# Nanobody variants against a cyanobacterial ketohydroxyglutarate aldolase

The target is ketohydroxyglutarate aldolase from Cyanophyceae, possibly a single domain of it.

Target sequence: MANVQVTVSVADDHLDRLLEVAEDLQEHGMKIDQVMDQVGIVTGSCPSGDLPALRRVPGVEHVESAQTFHLSPPHSKIQ

Starting nanobody, numbered sequentially like the target: EVQLVESGGGLVQAGGSLRLSCAASGFLVAVATMGWYRQAPGKQRVVVASIDVRGTTDYPDSVKGRFTISRDNAKNTVYLQMNSLKPEDTAVYYCAKRGRFTREPDHWGQGTQVTVSS

Co-folded model of the target and the binder:
Amino acid sequence: MANVQVTVSVADDHLDRLLEVAEDLQEHGMKIDQVMDQVGIVTGSCPSGDLPALRRVPGVEHVESAQTFHLSPPHSKIQ
Amino acid sequence: EVQLVESGGGLVQAGGSLRLSCAASGFLVAVATMGWYRQAPGKQRVVVASIDVRGTTDYPDSVKGRFTISRDNAKNTVYLQMNSLKPEDTAVYYCAKRGRFTREPDHWGQGTQVTVSS
Repeated sequence: MANVQVTVSVADDHLDRLLEVAEDLQEHGMKIDQVMDQVGIVTGSCPSGDLPALRRVPGVEHVESAQTFHLSPPHSKIQ
Repeated sequence: EVQLVESGGGLVQAGGSLRLSCAASGFLVAVATMGWYRQAPGKQRVVVASIDVRGTTDYPDSVKGRFTISRDNAKNTVYLQMNSLKPEDTAVYYCAKRGRFTREPDHWGQGTQVTVSS
């Protein structure tokens, strides 16, 4: 199975339940690296086939995959 | 893959104390509902402690006040402190991760034996 890096944003009305949203994401196959309380972001990885399930978790606003974050080294090469 | 490894079991005299450890891998205990279960010979496996993501704990009356579940998120480890042990506490103790939606354990450790002598 191919794992992709994901960044999940949590809707404003679920921020007070961020840990429960993170538990739900973990139950749906996300391997969580970080829960960023201050910005309502959960980061980690999941099998690429599980992305639709993560989007359906109550409280999830957006799910971004690593393929949208796969950039050149941080020093901004022309490409 | 979820793995749970219990340790800390052994033989202890009645009235004594024991601390069990459950080292977890493949998931974060900080964002999981965890529990300790026990199974005495010939009996069903029953819950003796649970802890949710907010740190809310629950215990059956038979162990309330004697058993304390806790966790160390930095070590990804769950503990069961057992005080005032009685011979009836003799069992194999299992750490489990509970499914949030099923509310049933979906992953178990191998278990650690606790024997309380009179």

All structures and outcomes here come from computation, and none has been measured.

## 1. V31S

What happens when the binder's Val31 becomes serine? In the starting design, our first baseline, this CDR1 valine rests against target Ala22 and Gln26 and makes a backbone hydrogen bond to Gln26.

The mutation is predicted to destabilize the complex severely. No reliable binding pose emerges, probably because a small polar side chain cannot replace valine's nonpolar contact.

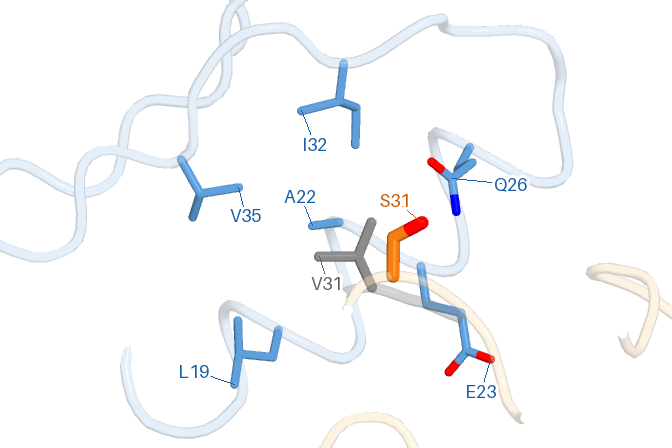
V31S overlaid on the baseline pose near target Ala22 and Gln26, with the old side chain gray, the new one orange and target residues blue. Here and below, any dashes link polar atoms that lie close in one sampled model; the discussion ignores those that don't recur across predictions.

## 2. A32Y and D106Y

How do two tyrosines fare? Binder Ala32 only grazes target Glu23 and Gln26, while Asp106 in CDR3 sits near the similarly charged target Glu27.

This design underperforms badly in silico and cannot be placed with confidence. Removing a repulsion should be harmless, so crowding at position 32 is a plausible cause, though neither mutation is tested alone.

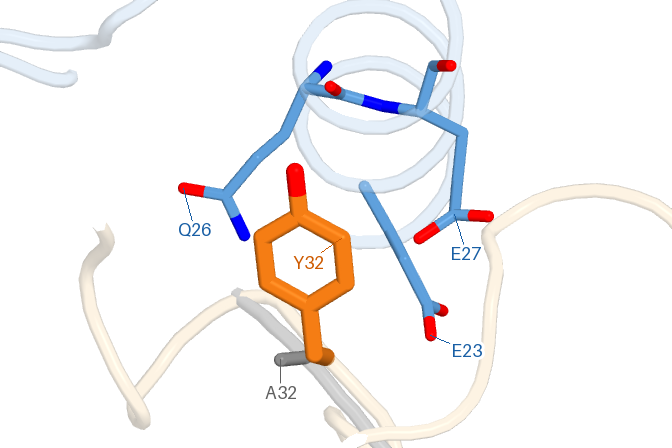
A32Y overlaid on the baseline pose beside target Glu23, Gln26 and Glu27.

## 3. V31I

What does one extra carbon do at binder position 31, where valine meets target Ala22 and Gln26?

It is expected to hurt. The pose becomes uncertain, leaving no contacts to explain the loss. Isoleucine is also nonpolar, which suggests that shape matters here too.

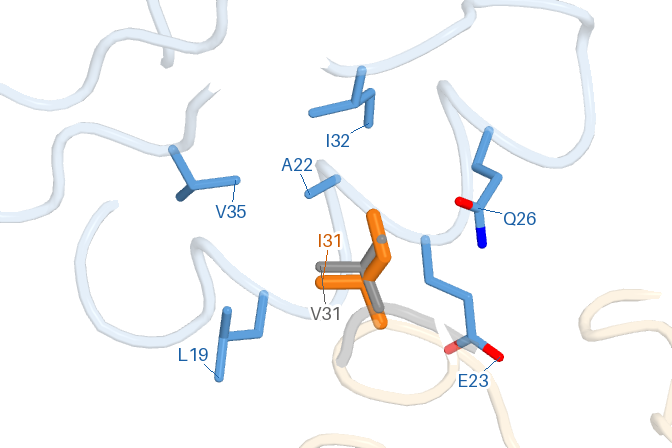
V31I among target Leu19, Ala22, Gln26, Ile32 and Val35.

## 4. V31F and R98L

What if Val31 becomes aromatic while Arg98 in CDR3 becomes leucine? The valine contacts target Ala22 and Gln26, and the arginine scarcely reaches target Glu27.

The pair outperforms the start in silico and becomes the baseline. Phe31 keeps the backbone hydrogen bond to Gln26 and nestles against target Leu19, Ala22, Ile32 and Val35, while Leu98 remains peripheral. The ring appears to fill a hydrophobic patch between helix and strand, although the gain belongs to both mutations together.

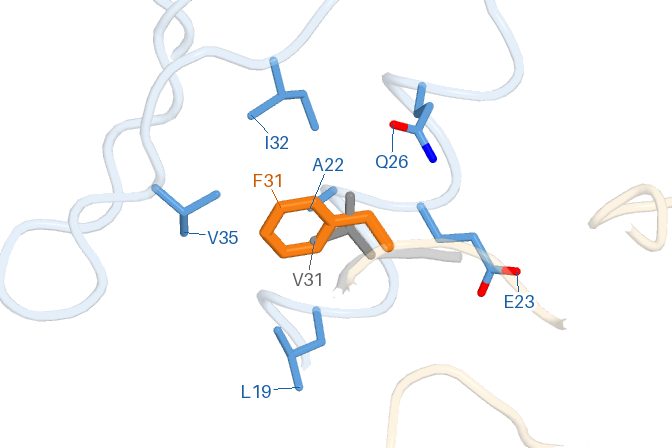
V31F with target Leu19, Ala22, Ile32 and Val35.

## 5. R54K and G99D

How does the binder respond to lysine in CDR2 and aspartate in CDR3? Its Arg54 lies against target Glu20 in a salt bridge, and its Gly99 just brushes target Glu27.

Predicted stability is about the same, so the baseline stays. Lys54 hardly contacts Glu20, Asp99 brings a like charge near Glu27, and binder Arg100 loses its packing against target Asp24 and Glu27. These changes look unfavorable and do not explain the even result.

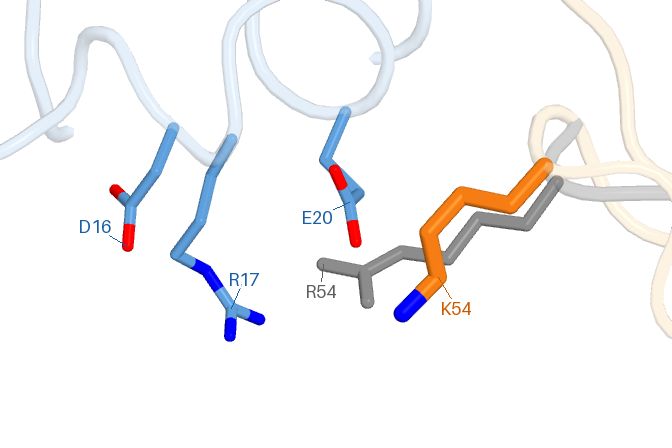
R54K near target Asp16, Arg17 and Glu20.

## 6. F31T

What follows when threonine replaces binder Phe31, the ring that spans target Leu19, Ala22, Ile32 and Val35?

The complex is predicted to be greatly destabilized, with no dependable pose. Threonine is short and partly polar, so it probably leaves much of that patch uncovered.

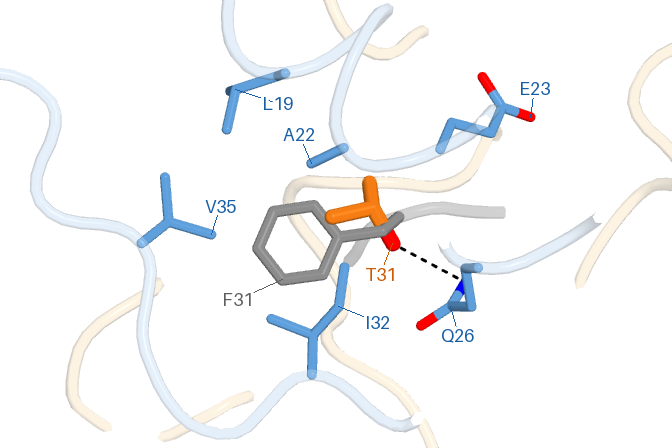
F31T facing target Leu19, Ala22, Ile32 and Val35.

## 7. L28F and R54Q

What comes of a ring at position 28 and an amide at 54? Binder Leu28 in CDR1 makes a backbone hydrogen bond to target Gln26, and Arg54 pairs with target Glu20.

Together they are expected to hurt considerably, and the binding geometry is unresolved. Glutamine cannot form a salt bridge, but design 5 tolerates losing that bridge. The bulk of Phe28 or the loss of positive charge may therefore matter more.

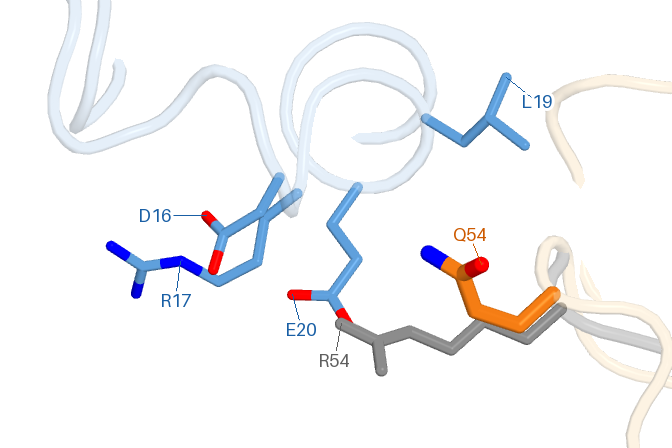
R54Q beside target Asp16, Arg17, Leu19 and Glu20.

## 8. L28S and T33K

How do serine and lysine suit these CDR1 sites? Leu28 bonds through the backbone to target Gln26, while Thr33 holds target Glu23 with both backbone and side-chain hydrogen bonds.

In silico, this design underperforms the baseline. Ser28 preserves the bond to Gln26, but Lys33 loses both bonds and only skims Glu23. A short hydroxyl group in the right place seems to suit this glutamate better than a long, oppositely charged chain, though L28S may contribute.

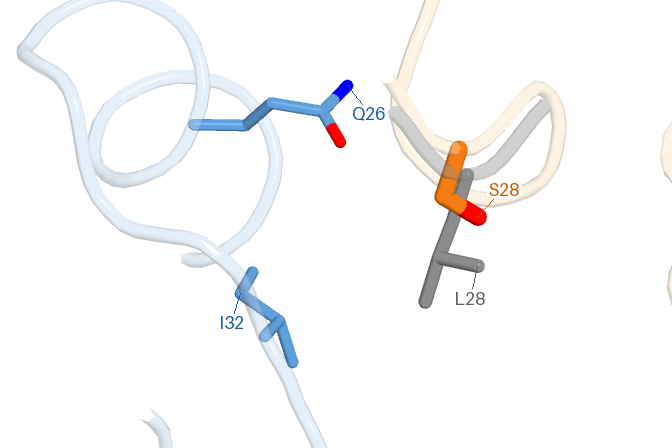
L28S near target Gln26 and Ile32.

## 9. F31Y and V53F

What if both binder residues that touch target Leu19 grow larger? Phe31 covers the hydrophobic patch, and Val53 in CDR2 sits against Leu19, Glu20 and Glu23 on the target helix.

A large destabilization is predicted, and no trustworthy pose remains. Tyrosine may push a hydroxyl into nonpolar surroundings, Phe53 may be too bulky, or both.

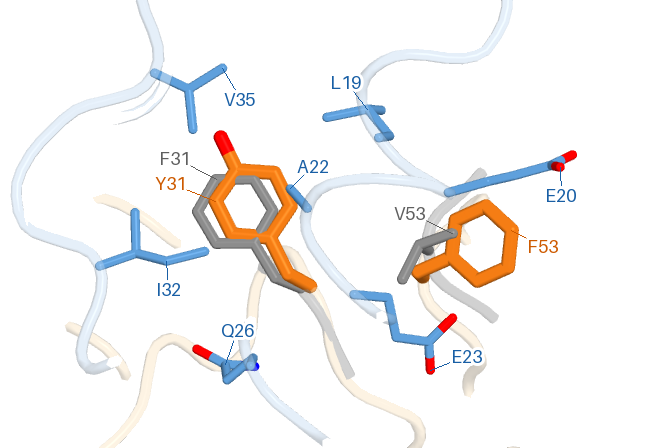
F31Y and V53F with target Leu19, Glu20, Glu23, Ile32 and Val35.

## 10. A32V and F101M

What is the effect of valine at 32 and methionine at 101? Binder Ala32 lightly contacts target Glu23 and Gln26, and Phe101 in CDR3 leans on target Asp24.

The design underperforms by a wide margin in silico, without a settled pose. As in design 2, position 32 may lack room for a larger residue, but the methionine cannot be ruled out.

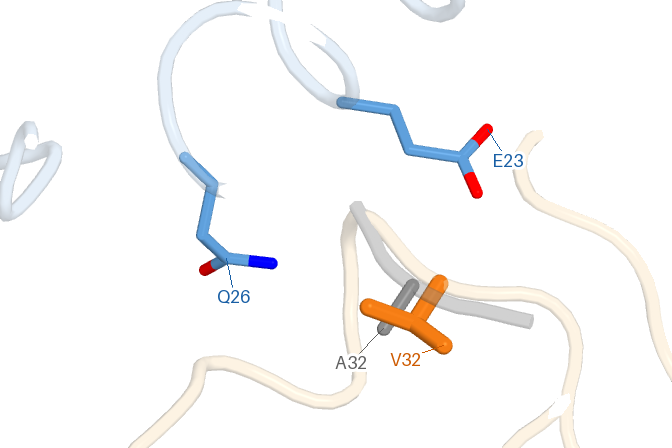
A32V next to target Glu23 and Gln26.

## 11. A32S and L98F

How do serine at 32 and phenylalanine at 98 compare with the baseline? Binder Ala32 has only slight contact with target Glu23 and Gln26, as does Leu98 with target Glu27.

These mutations are expected to hurt a great deal, and the nanobody finds no clear placement. The old contacts do not explain this. One or both positions may help shape the binding loops.

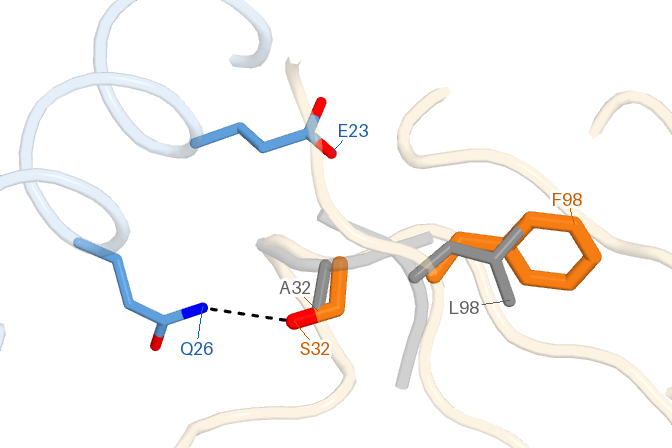
The A32S and L98F design near target Glu23 and Gln26.

## 12. G99S and R100N

What happens when two CDR3 neighbors become small polar residues? Gly99 grazes target Glu27, while Arg100 lies along Glu23, Asp24 and Glu27 and forms salt bridges with the first two.

The pair is predicted to destabilize the complex sharply, leaving the pose in doubt. Asparagine probably lacks the reach and charge this acidic face needs, though serine could also alter the loop.

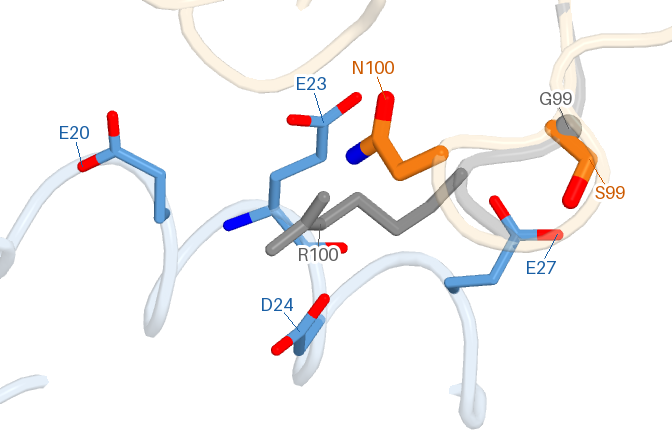
G99S and R100N overlaid on the baseline pose by target Glu20, Glu23, Asp24 and Glu27.

## 13. R100S

What if only binder Arg100 changes, with serine replacing the partner of target Glu23 and Asp24?

This design heavily underperforms in silico and yields no convincing pose. The single mutation isolates the arginine's importance, which likely comes from a long cationic side chain meeting several acids at once.

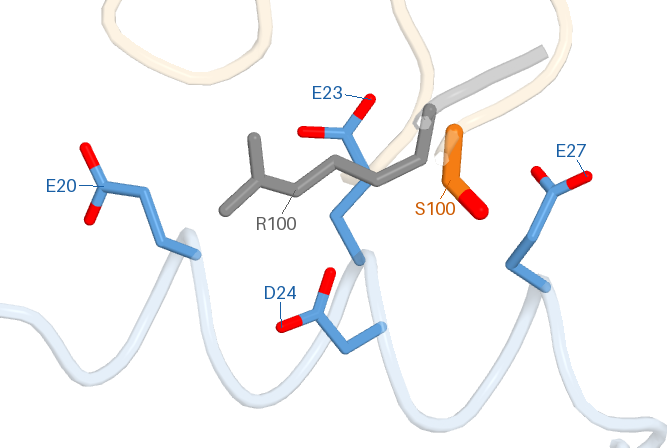
R100S overlaid on the baseline pose by target Glu20, Glu23, Asp24 and Glu27.

## 14. F27T and R100Y

How does tyrosine fare at 100, alongside threonine at 27? Binder Arg100 bridges target Glu23 and Asp24, while Phe27 in CDR1 makes only glancing contact with target Gln26.

The combination is expected to hurt severely, with no reliable arrangement of the complex. F27T may share responsibility, but the result fits a need for positive charge at 100 that size alone cannot meet.

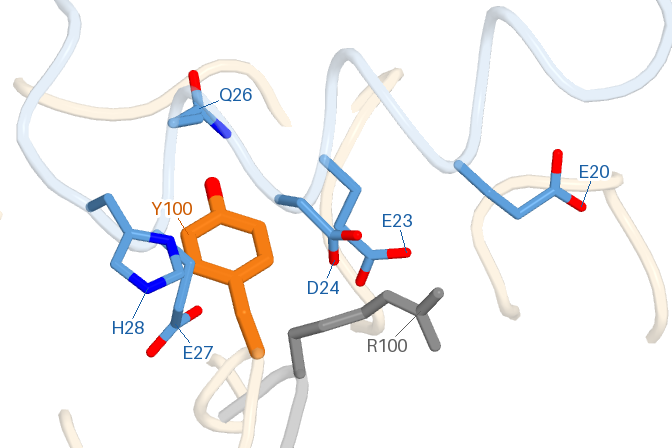
R100Y overlaid on the baseline pose near target Glu23, Asp24, Glu27 and His28.

## 15. F101K

What does lysine do in place of binder Phe101, whose ring rests on target Asp24?

It is predicted to stabilize the complex and joins V31F and R98L in the baseline. Lys101 only brushes target Asp24 and Pro58, and binder Arg100 loses its packing against target Glu27, so direct contacts do not explain the gain. Longer-range attraction to the acidic helix is one possibility.

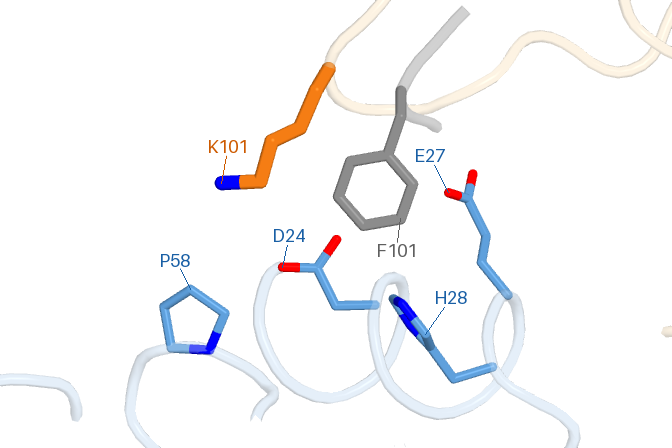
F101K with target Asp24, Glu27, His28 and Pro58.

## 16. L28I and G99L

What results from isoleucine at 28 and leucine at 99? Binder Leu28 supplies a backbone hydrogen bond to target Gln26, and Gly99 scarcely meets target Glu27.

The pair is expected to help, and both mutations are kept. Ile28 retains the hydrogen bond and adds contact with target Ile32. Leu99 stays marginal, but binder Asp106 no longer lies close to Glu27. Extra nonpolar packing and reduced repulsion could each contribute.

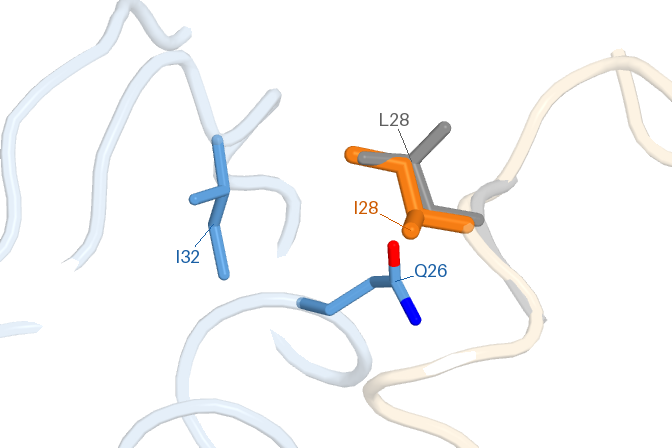
L28I beside target Gln26 and Ile32.

## What the predictions favor

Design 16 is the best overall. It carries L28I, V31F, R98L, G99L and F101K, far outperforms the start in silico, and has a confidently modelled interface.

Final sequence: EVQLVESGGGLVQAGGSLRLSCAASGFIVAFATMGWYRQAPGKQRVVVASIDVRGTTDYPDSVKGRFTISRDNAKNTVYLQMNSLKPEDTAVYYCAKLLRKTREPDHWGQGTQVTVSS

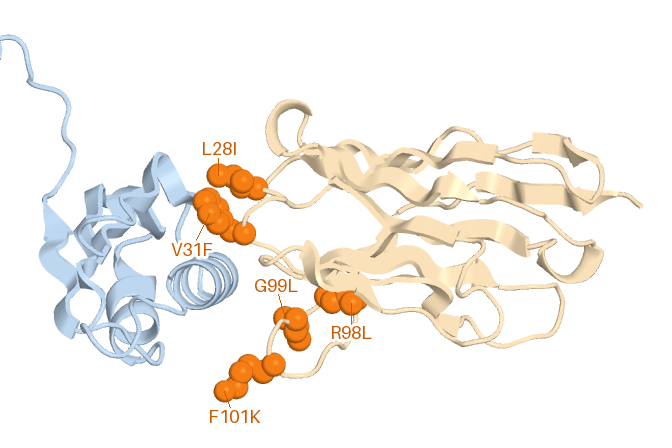
The final complex, with the target pale blue, the binder pale orange and side chains that differ from the start as orange spheres.

The predictions favor a binder that covers the target's hydrophobic patch and complements its acidic helix. At binder position 31, phenylalanine suits the patch of Leu19, Ala22, Ile32 and Val35, while designs with serine, threonine, isoleucine or tyrosine there lose ground. Binder Ile28 extends this packing, and both positions make backbone hydrogen bonds to target Gln26.

Along the helix, the models favor arginine at binder position 100 against the acidic cluster, threonine at 33 to hydrogen-bond with target Glu23, and compact valine at 53. Binder Arg54 pairs with target Glu20, though lysine appears tolerable, and lysine is preferred to phenylalanine at 101.

The predictions argue against removing the charge at 100 or placing polar groups at 31. More tentatively, since the evidence comes from paired mutations, they also disfavor enlarging binder Ala32, Thr33 or Val53.